User: The target is an SgcJ/EcaC family oxidoreductase from Desulfonatronovibrio.

Target sequence: MEEKTKVSDRLKEWCQALKSADPENILACYDVHASLLPTLSSRIRRTRPELREYFEFLVQLEPGCTVQDEHVRIYGDIAINSGSYTFHVSKGGDRAAVPARFTFVYRNTGDNWLIVEHHSSLFPDD

Starting minibinder: NQEKKDEEELKGMTPKERRLKRVRDQIAVLLLMVEGNGGKKMTKSERQLLKQLLKKAKDIKNQ

Folding the sequences together gives this model.
Amino acid sequence: MEEKTKVSDRLKEWCQALKSADPENILACYDVHASLLPTLSSRIRRTRPELREYFEFLVQLEPGCTVQDEHVRIYGDIAINSGSYTFHVSKGGDRAAVPARFTFVYRNTGDNWLIVEHHSSLFPDD
Amino acid sequence: NQEKKDEEELKGMTPKERRLKRVRDQIAVLLLMVEGNGGKKMTKSERQLLKQLLKKAKDIKNQ
């Protein structure tokens, strides 16, 4: 129970990190060996410099995230949170919202749950 | 609050208009992400997704 709450909190912190417009806050959520499969980019990011490049661009779009559904499961030092969120971006006063499904996989490093895998895909027809 | 702004924008739209806006938002974000991809050209997968979304928007508009 308490560990499930910690993992759920990591998602809330990730959403807050997006709002911070500082890519280092977002990167701090990820393990150094994490993989990211973004919603609307075909290139998988598998290295820290690749993740940094992606988030350096993303923060220029004033990103935000609203979580609609989540489900945490814990298997020892691995946790999985899957569900749905809506990704928000703005550029030049134009706003866009992209509903998506996510899977975050975390590994416990003794003191913290860090993202080791993040897959995001378009929500099917509404 | 972004969620409140999104709801206000959807206020007064028909179901058809809401569906069309959602697809157009997906297209807009796809193009923004491609623009930021280190100056690289759109991949085959990204072009195919764009074609699918454009067709979906056209189909909704024609309903």

Expert: All structures and outcomes here are computed predictions, untested by experiment.

User: Does the binder mutation pair K21→L/L32→K push predicted affinity up or down?

Expert: Down, sharply. In the starting binder, L32 rests against target K91 and K21 grazes target R95. The variant cannot be placed reliably on the target. Losing the leucine's hydrophobic contact may matter, but neither mutation is isolated.

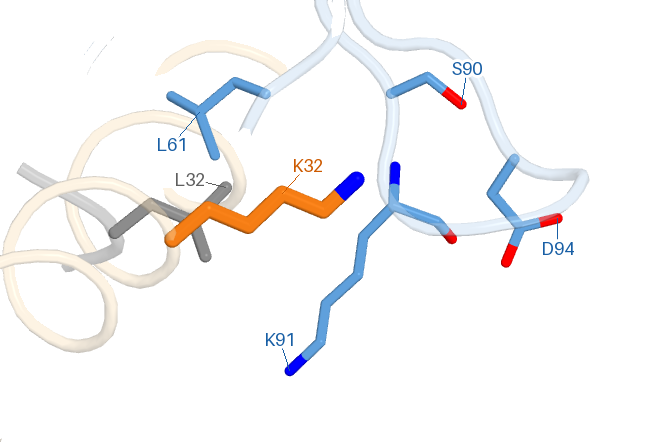
L32→K, with the old side chain gray, the new one orange, and target L61, S90, K91 and D94 blue. Only one of the repeated predictions is pictured each time, with dashes for its possible hydrogen bonds; the description keeps to bonds found in a majority of the models.

User: Does Q2→N improve predicted binding, or is it a liability?

Expert: It improves it, and the variant becomes the parent sequence. In helix 1, glutamine touches target H88 and hydrogen-bonds to S90. Asparagine instead bonds to the target's E62 backbone and leans on R95, while binder E3 gains a salt bridge to target K19. The shorter amide may seat this helix better.

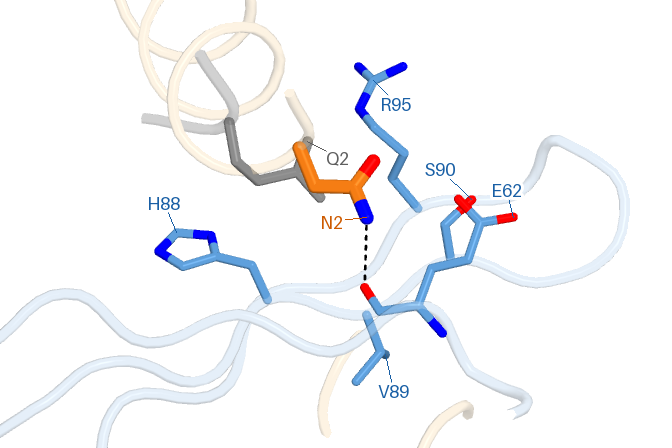
Q2→N near target E62, H88, S90 and R95.

User: Judge the E3→R variant: does predicted binding drop?

Expert: Yes, it drops. Binder E3 pairs with target K19 and touches T66 and H88. Arginine keeps only T66, and binder N2 loses its bond to target E62. Reversing the charge beside a lysine is a likely cause.

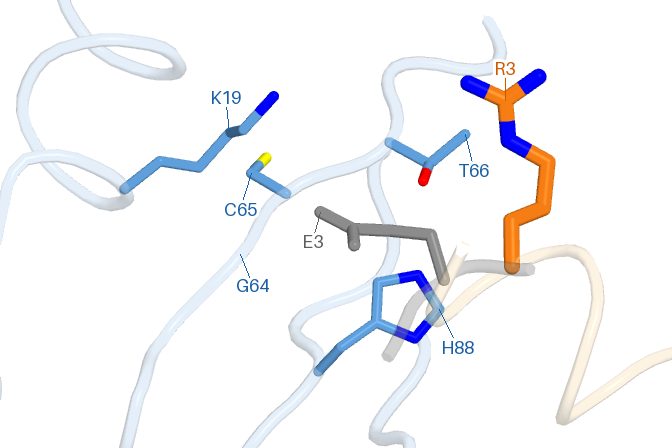
E3→R near target K19, T66 and H88.

User: Is M33→W/K56→R expected to improve or spoil binding?

Expert: To spoil it badly. In helix 2, tryptophan retains methionine's contacts with target Y54 and F57 and adds S41 and R45, but binder E46 loses a hydrogen bond to target S42. In helix 3, arginine preserves the salt bridge to target D125, so tryptophan's bulk is the likelier problem.

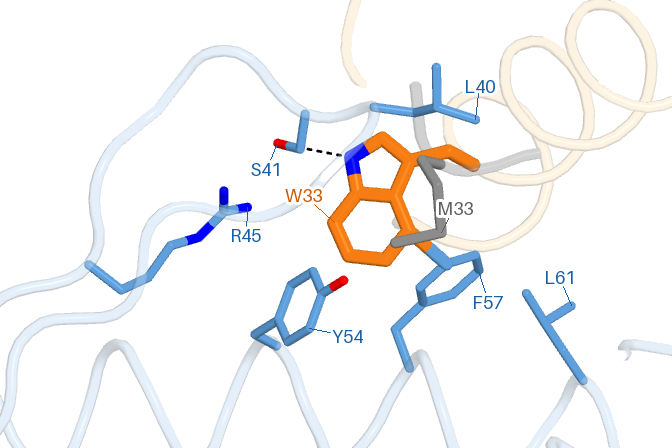
M33→W near target S41, R45, Y54 and F57.

User: Say we engineer K5→W/K56→H into the binder. Predicted gain, loss, or no real change?

Expert: A large loss. Binder position 5 moves from target R95 to A97, and histidine gives up the salt bridge to target D125. Helix 1 also loses links to target E62, T66 and R95, suggesting that the large ring unsettles its neighbours.

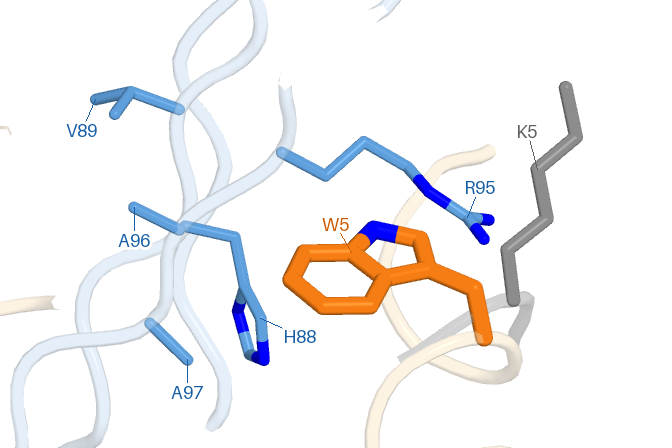
K5→W near target H88, R95 and A97.

User: Which way does D25→E/Q26→M/L30→A/L32→I move modelled affinity?

Expert: Far down. In the parent sequence, D25 hydrogen-bonds to the target's A97 backbone, Q26 touches target L122, L30 meets target L40, and L32 makes only glancing contact. No dependable binding arrangement emerges for the variant, and the blame cannot be divided among these helix 2 mutations.

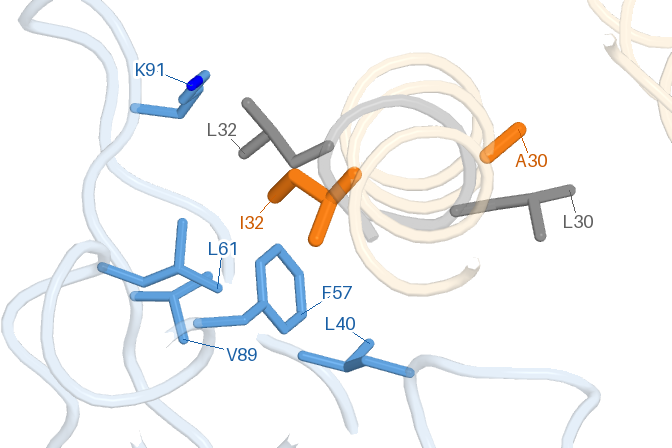
L32→I and L30→A near target L40, F57, L61 and K91.

User: Is E9→F/L32→E a predicted improvement or a liability?

Expert: A serious liability. Phenylalanine forfeits binder E9's salt bridge to target R95 and finds no lasting partner. Binder E32 gains a bridge to target K91, but that apparently cannot offset the losses in helix 1, which include bonds to target E62 and K19.

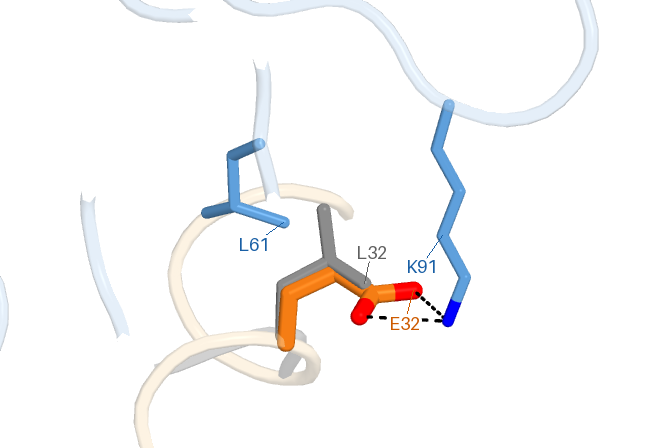
L32→E near target L61 and K91.

User: Judge M33→W/K56→N: does computed binding drop?

Expert: Yes, steeply. Asparagine loses the salt bridge to target D125. Tryptophan keeps target Y54 and F57 and adds S41, while binder L30 comes away from target L40. Both rounds with W33 fare poorly, which suggests a bad fit, though it never appears alone.

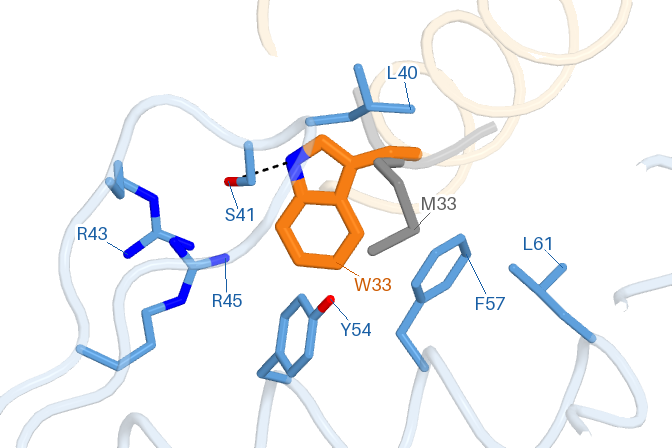
M33→W near target L40, S41, Y54 and F57.

User: Does D6→Y/N37→D tend to improve or spoil predicted binding?

Expert: It improves it, and both mutations join the parent sequence. Tyrosine trades aspartate's hydrogen bond to target H88 and salt bridge to R95 for broad packing across H88, R95, A96 and A97. Binder N37 already contacts target R43 and R45, and aspartate forms salt bridges with both. The ring's flat surface, the matched charge, or both could explain the gain.

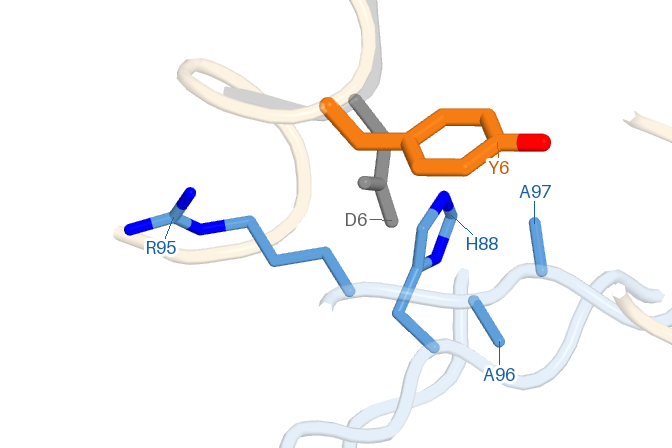
D6→Y near target H88, R95, A96 and A97.

User: Suppose we introduce N2→G/K5→R. Gain, loss, or no real change in modelled binding?

Expert: A heavy loss. Glycine has no side chain to bond to the target's E62 backbone, and may loosen the helix. Arginine loses lysine's contact with target R95, and binder E9's salt bridge to that residue disappears too.

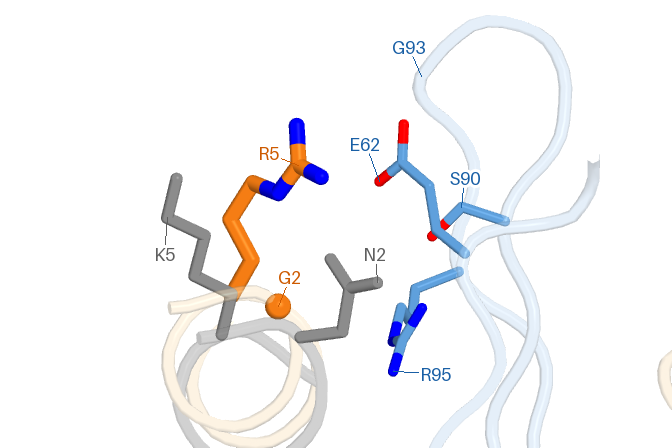
N2→G and K5→R near target E62, S90 and R95.

User: Does E9→A/D25→F send predicted affinity up or down?

Expert: A long way down. The variant has no trustworthy placement on the target. Alanine cannot make E9's salt bridge to target R95, and phenylalanine's side chain cannot make D25's hydrogen bond to the target's A97 backbone. Either may be an important anchor.

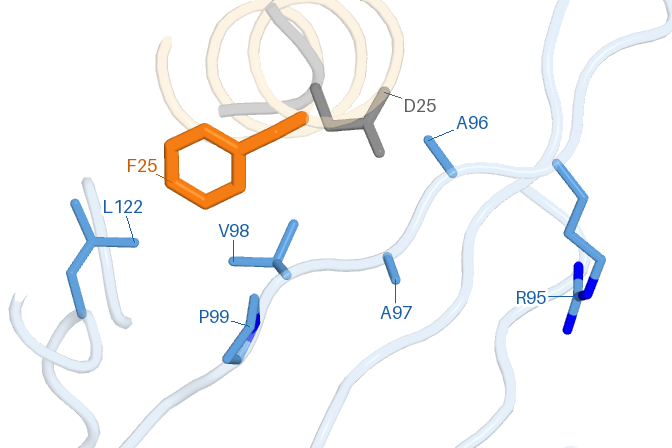
D25→F near target R95, A96, A97 and V98.

User: Does R24→Q/A28→M/M33→Q/L49→R help predicted binding, or is it a liability?

Expert: It helps, and all four carry forward. Binder M28 reaches target S90, K91, D94 and A96, where alanine has no lasting contact. Binder Q33 exchanges target Y54 and F57 for L40 and a hydrogen bond to the T39 backbone. Binder R49 replaces leucine's packing against target L122 with a salt bridge to D125. Position 24 stays off the interface. The binder also shifts on the target, so no single mutation gets the credit.

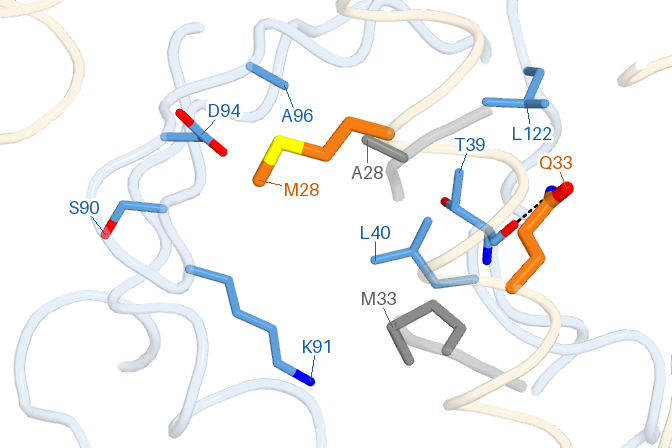
M33→Q and A28→M near target T39, L40, S90, K91, D94 and A96.

User: Judge Y6→N/Q26→K/M28→R/G36→S: does expected binding drop?

Expert: Yes, greatly. Binder N6 keeps only target H88 from tyrosine's patch, and R28 loses target S90 and K91. Binder K26 and R28 form salt bridges to target D125 and D94 respectively, while S36 swaps glycine's backbone bond to target R45 for a bond to L40. The new charge pairs seem a poor exchange for the lost packing.

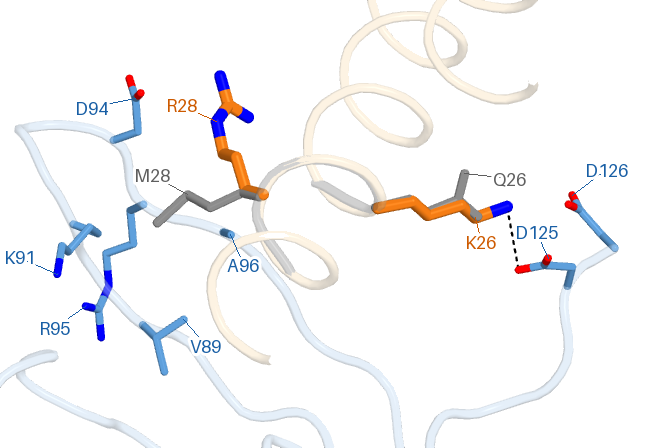
M28→R and Q26→K near target K91, D94, A96 and D125.

User: Is N2→H/Q26→H/G36→E/K56→Y predicted to improve or spoil binding?

Expert: To spoil it. Binder H2 still bonds to target E62 and R95, and H26 to target D125. Position 56 now has no stable contact with either side chain. Binder E36 adds salt bridges to target R43 and R45, but neighbouring D37 loses its packing against target S41 and S42. Crowding where glycine sat is possible, though the contacts do not settle it.

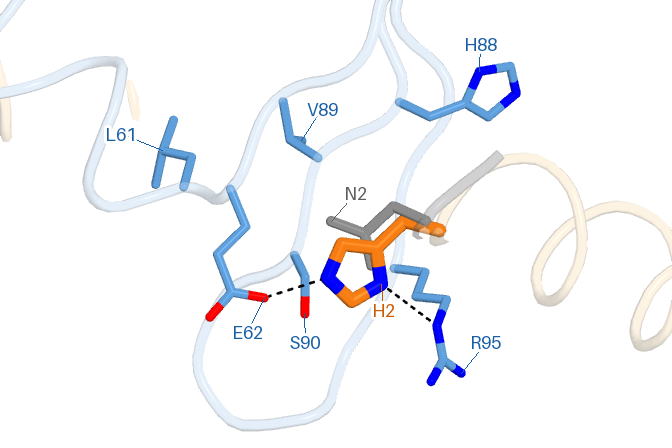
N2→H near target E62, H88, S90 and R95.

User: Say we make S45→A/E46→H. Predicted gain, loss, or no real change?

Expert: No real change, so the parent sequence stays. Binder E46 contacts target S42 in the starting design, but by now neither helix 3 position holds the target, before or after mutation.

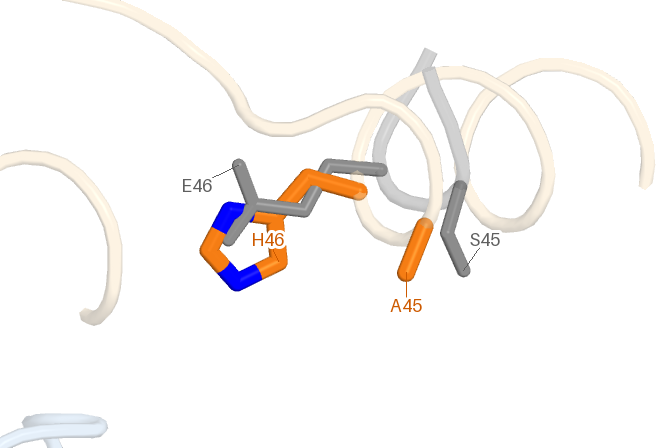
S45→A and E46→H, with no target residue near enough to draw.

User: Does E7→N/Q52→R push computed affinity up or down?

Expert: Neither direction, it seems, and neither is kept. These positions in helices 1 and 3 make no persistent target contact with old or new side chains, which probably explains the tolerance.

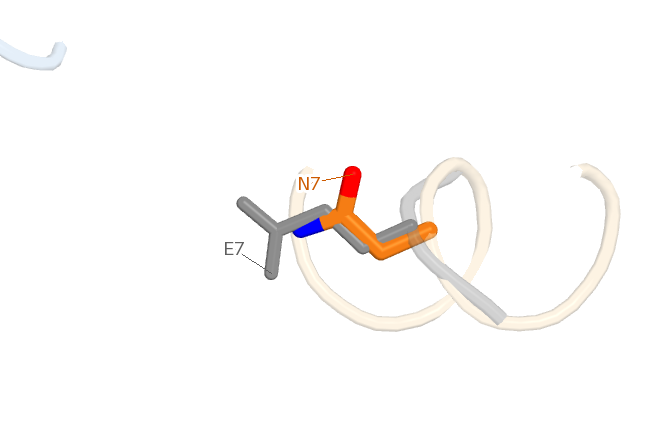
E7→N, with no target residue in drawing range.

User: Is Y6→I/K21→A/R22→K/L32→K an improvement or a liability for predicted binding?

Expert: A severe liability. In the parent sequence, Y6 covers the patch around target H88, K21 bonds to the target's R95 backbone, R22 brushes target P99, and L32 rests on target L61. The variant's position on the target is unresolved, as in the earlier round that replaces K21 and introduces K32, so those sites are suspects alongside the lost ring.

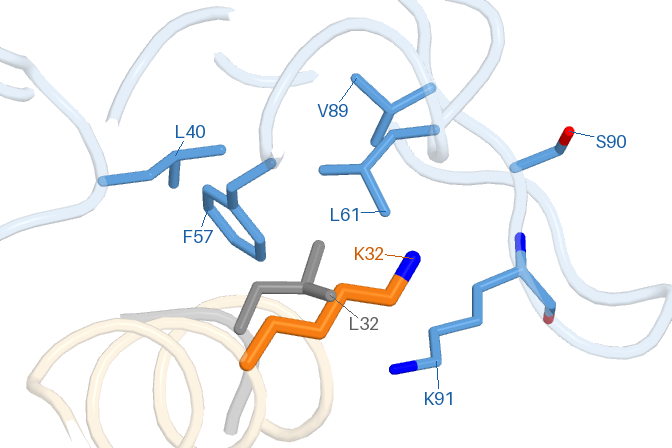
L32→K, overlaid on the parent sequence's pose, near target F57, L61 and K91.

User: Judge E7→N/K61→M: does predicted binding drop?

Expert: No, it holds steady. Neither binder position engages the target consistently, before or after, and the parent sequence is unchanged.

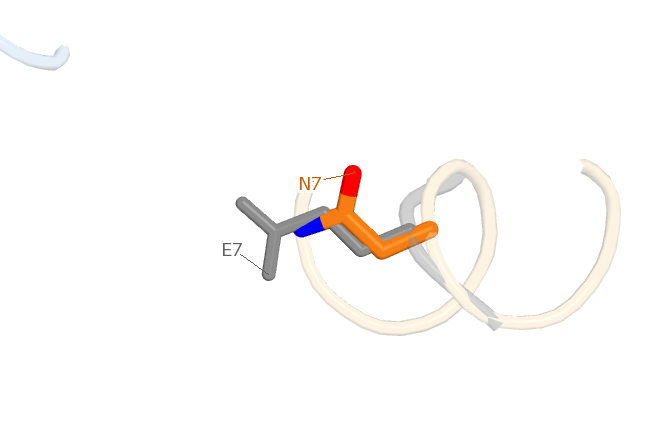
E7→N, with no target residue close enough to show.

User: Which design comes out best, and what does this target want?

Expert: The best carries Q2→N/D6→Y/R24→Q/A28→M/M33→Q/N37→D/L49→R: NNEKKYEEELKGMTPKERRLKRVQDQIMVLLLQVEGDGGKKMTKSERQRLKQLLKKAKDIKNQ

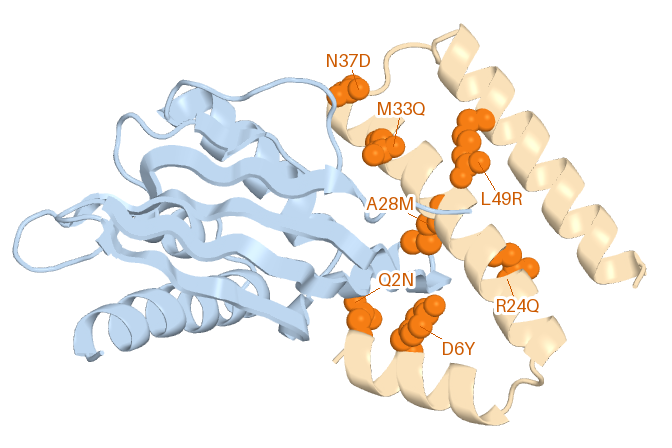
The whole complex, with the target pale blue, the binder pale orange, and side chains changed from the start as orange spheres.

It is predicted to bind far better than the starting design, with a confidently modelled interface. Only Q2→N shows its benefit in isolation.

In helix 1, the predictions favor a short amide at position 2 for the target's E62 backbone, acids at 3 and at 9, the latter pairing with target R95, and tyrosine at 6 across target H88 and R95 to A97.

In helix 2, they favor binder K21 and D25 bonding to the target's strand backbone, and hydrophobic M28, V29 and L32 against target A96, V98 and L61 respectively. Polar Q33, small G36 and acidic D37 suit the target loop from T39 to R45. Binder Q26, together with R49 from helix 3, holds target D125.

They weigh against arginine at binder position 3 and, judging from combined mutations, against tryptophan at 5 or 33, charge at 32, and replacing Y6, E9 or D25. Variants that add a salt bridge while giving up these anchoring contacts still come out behind.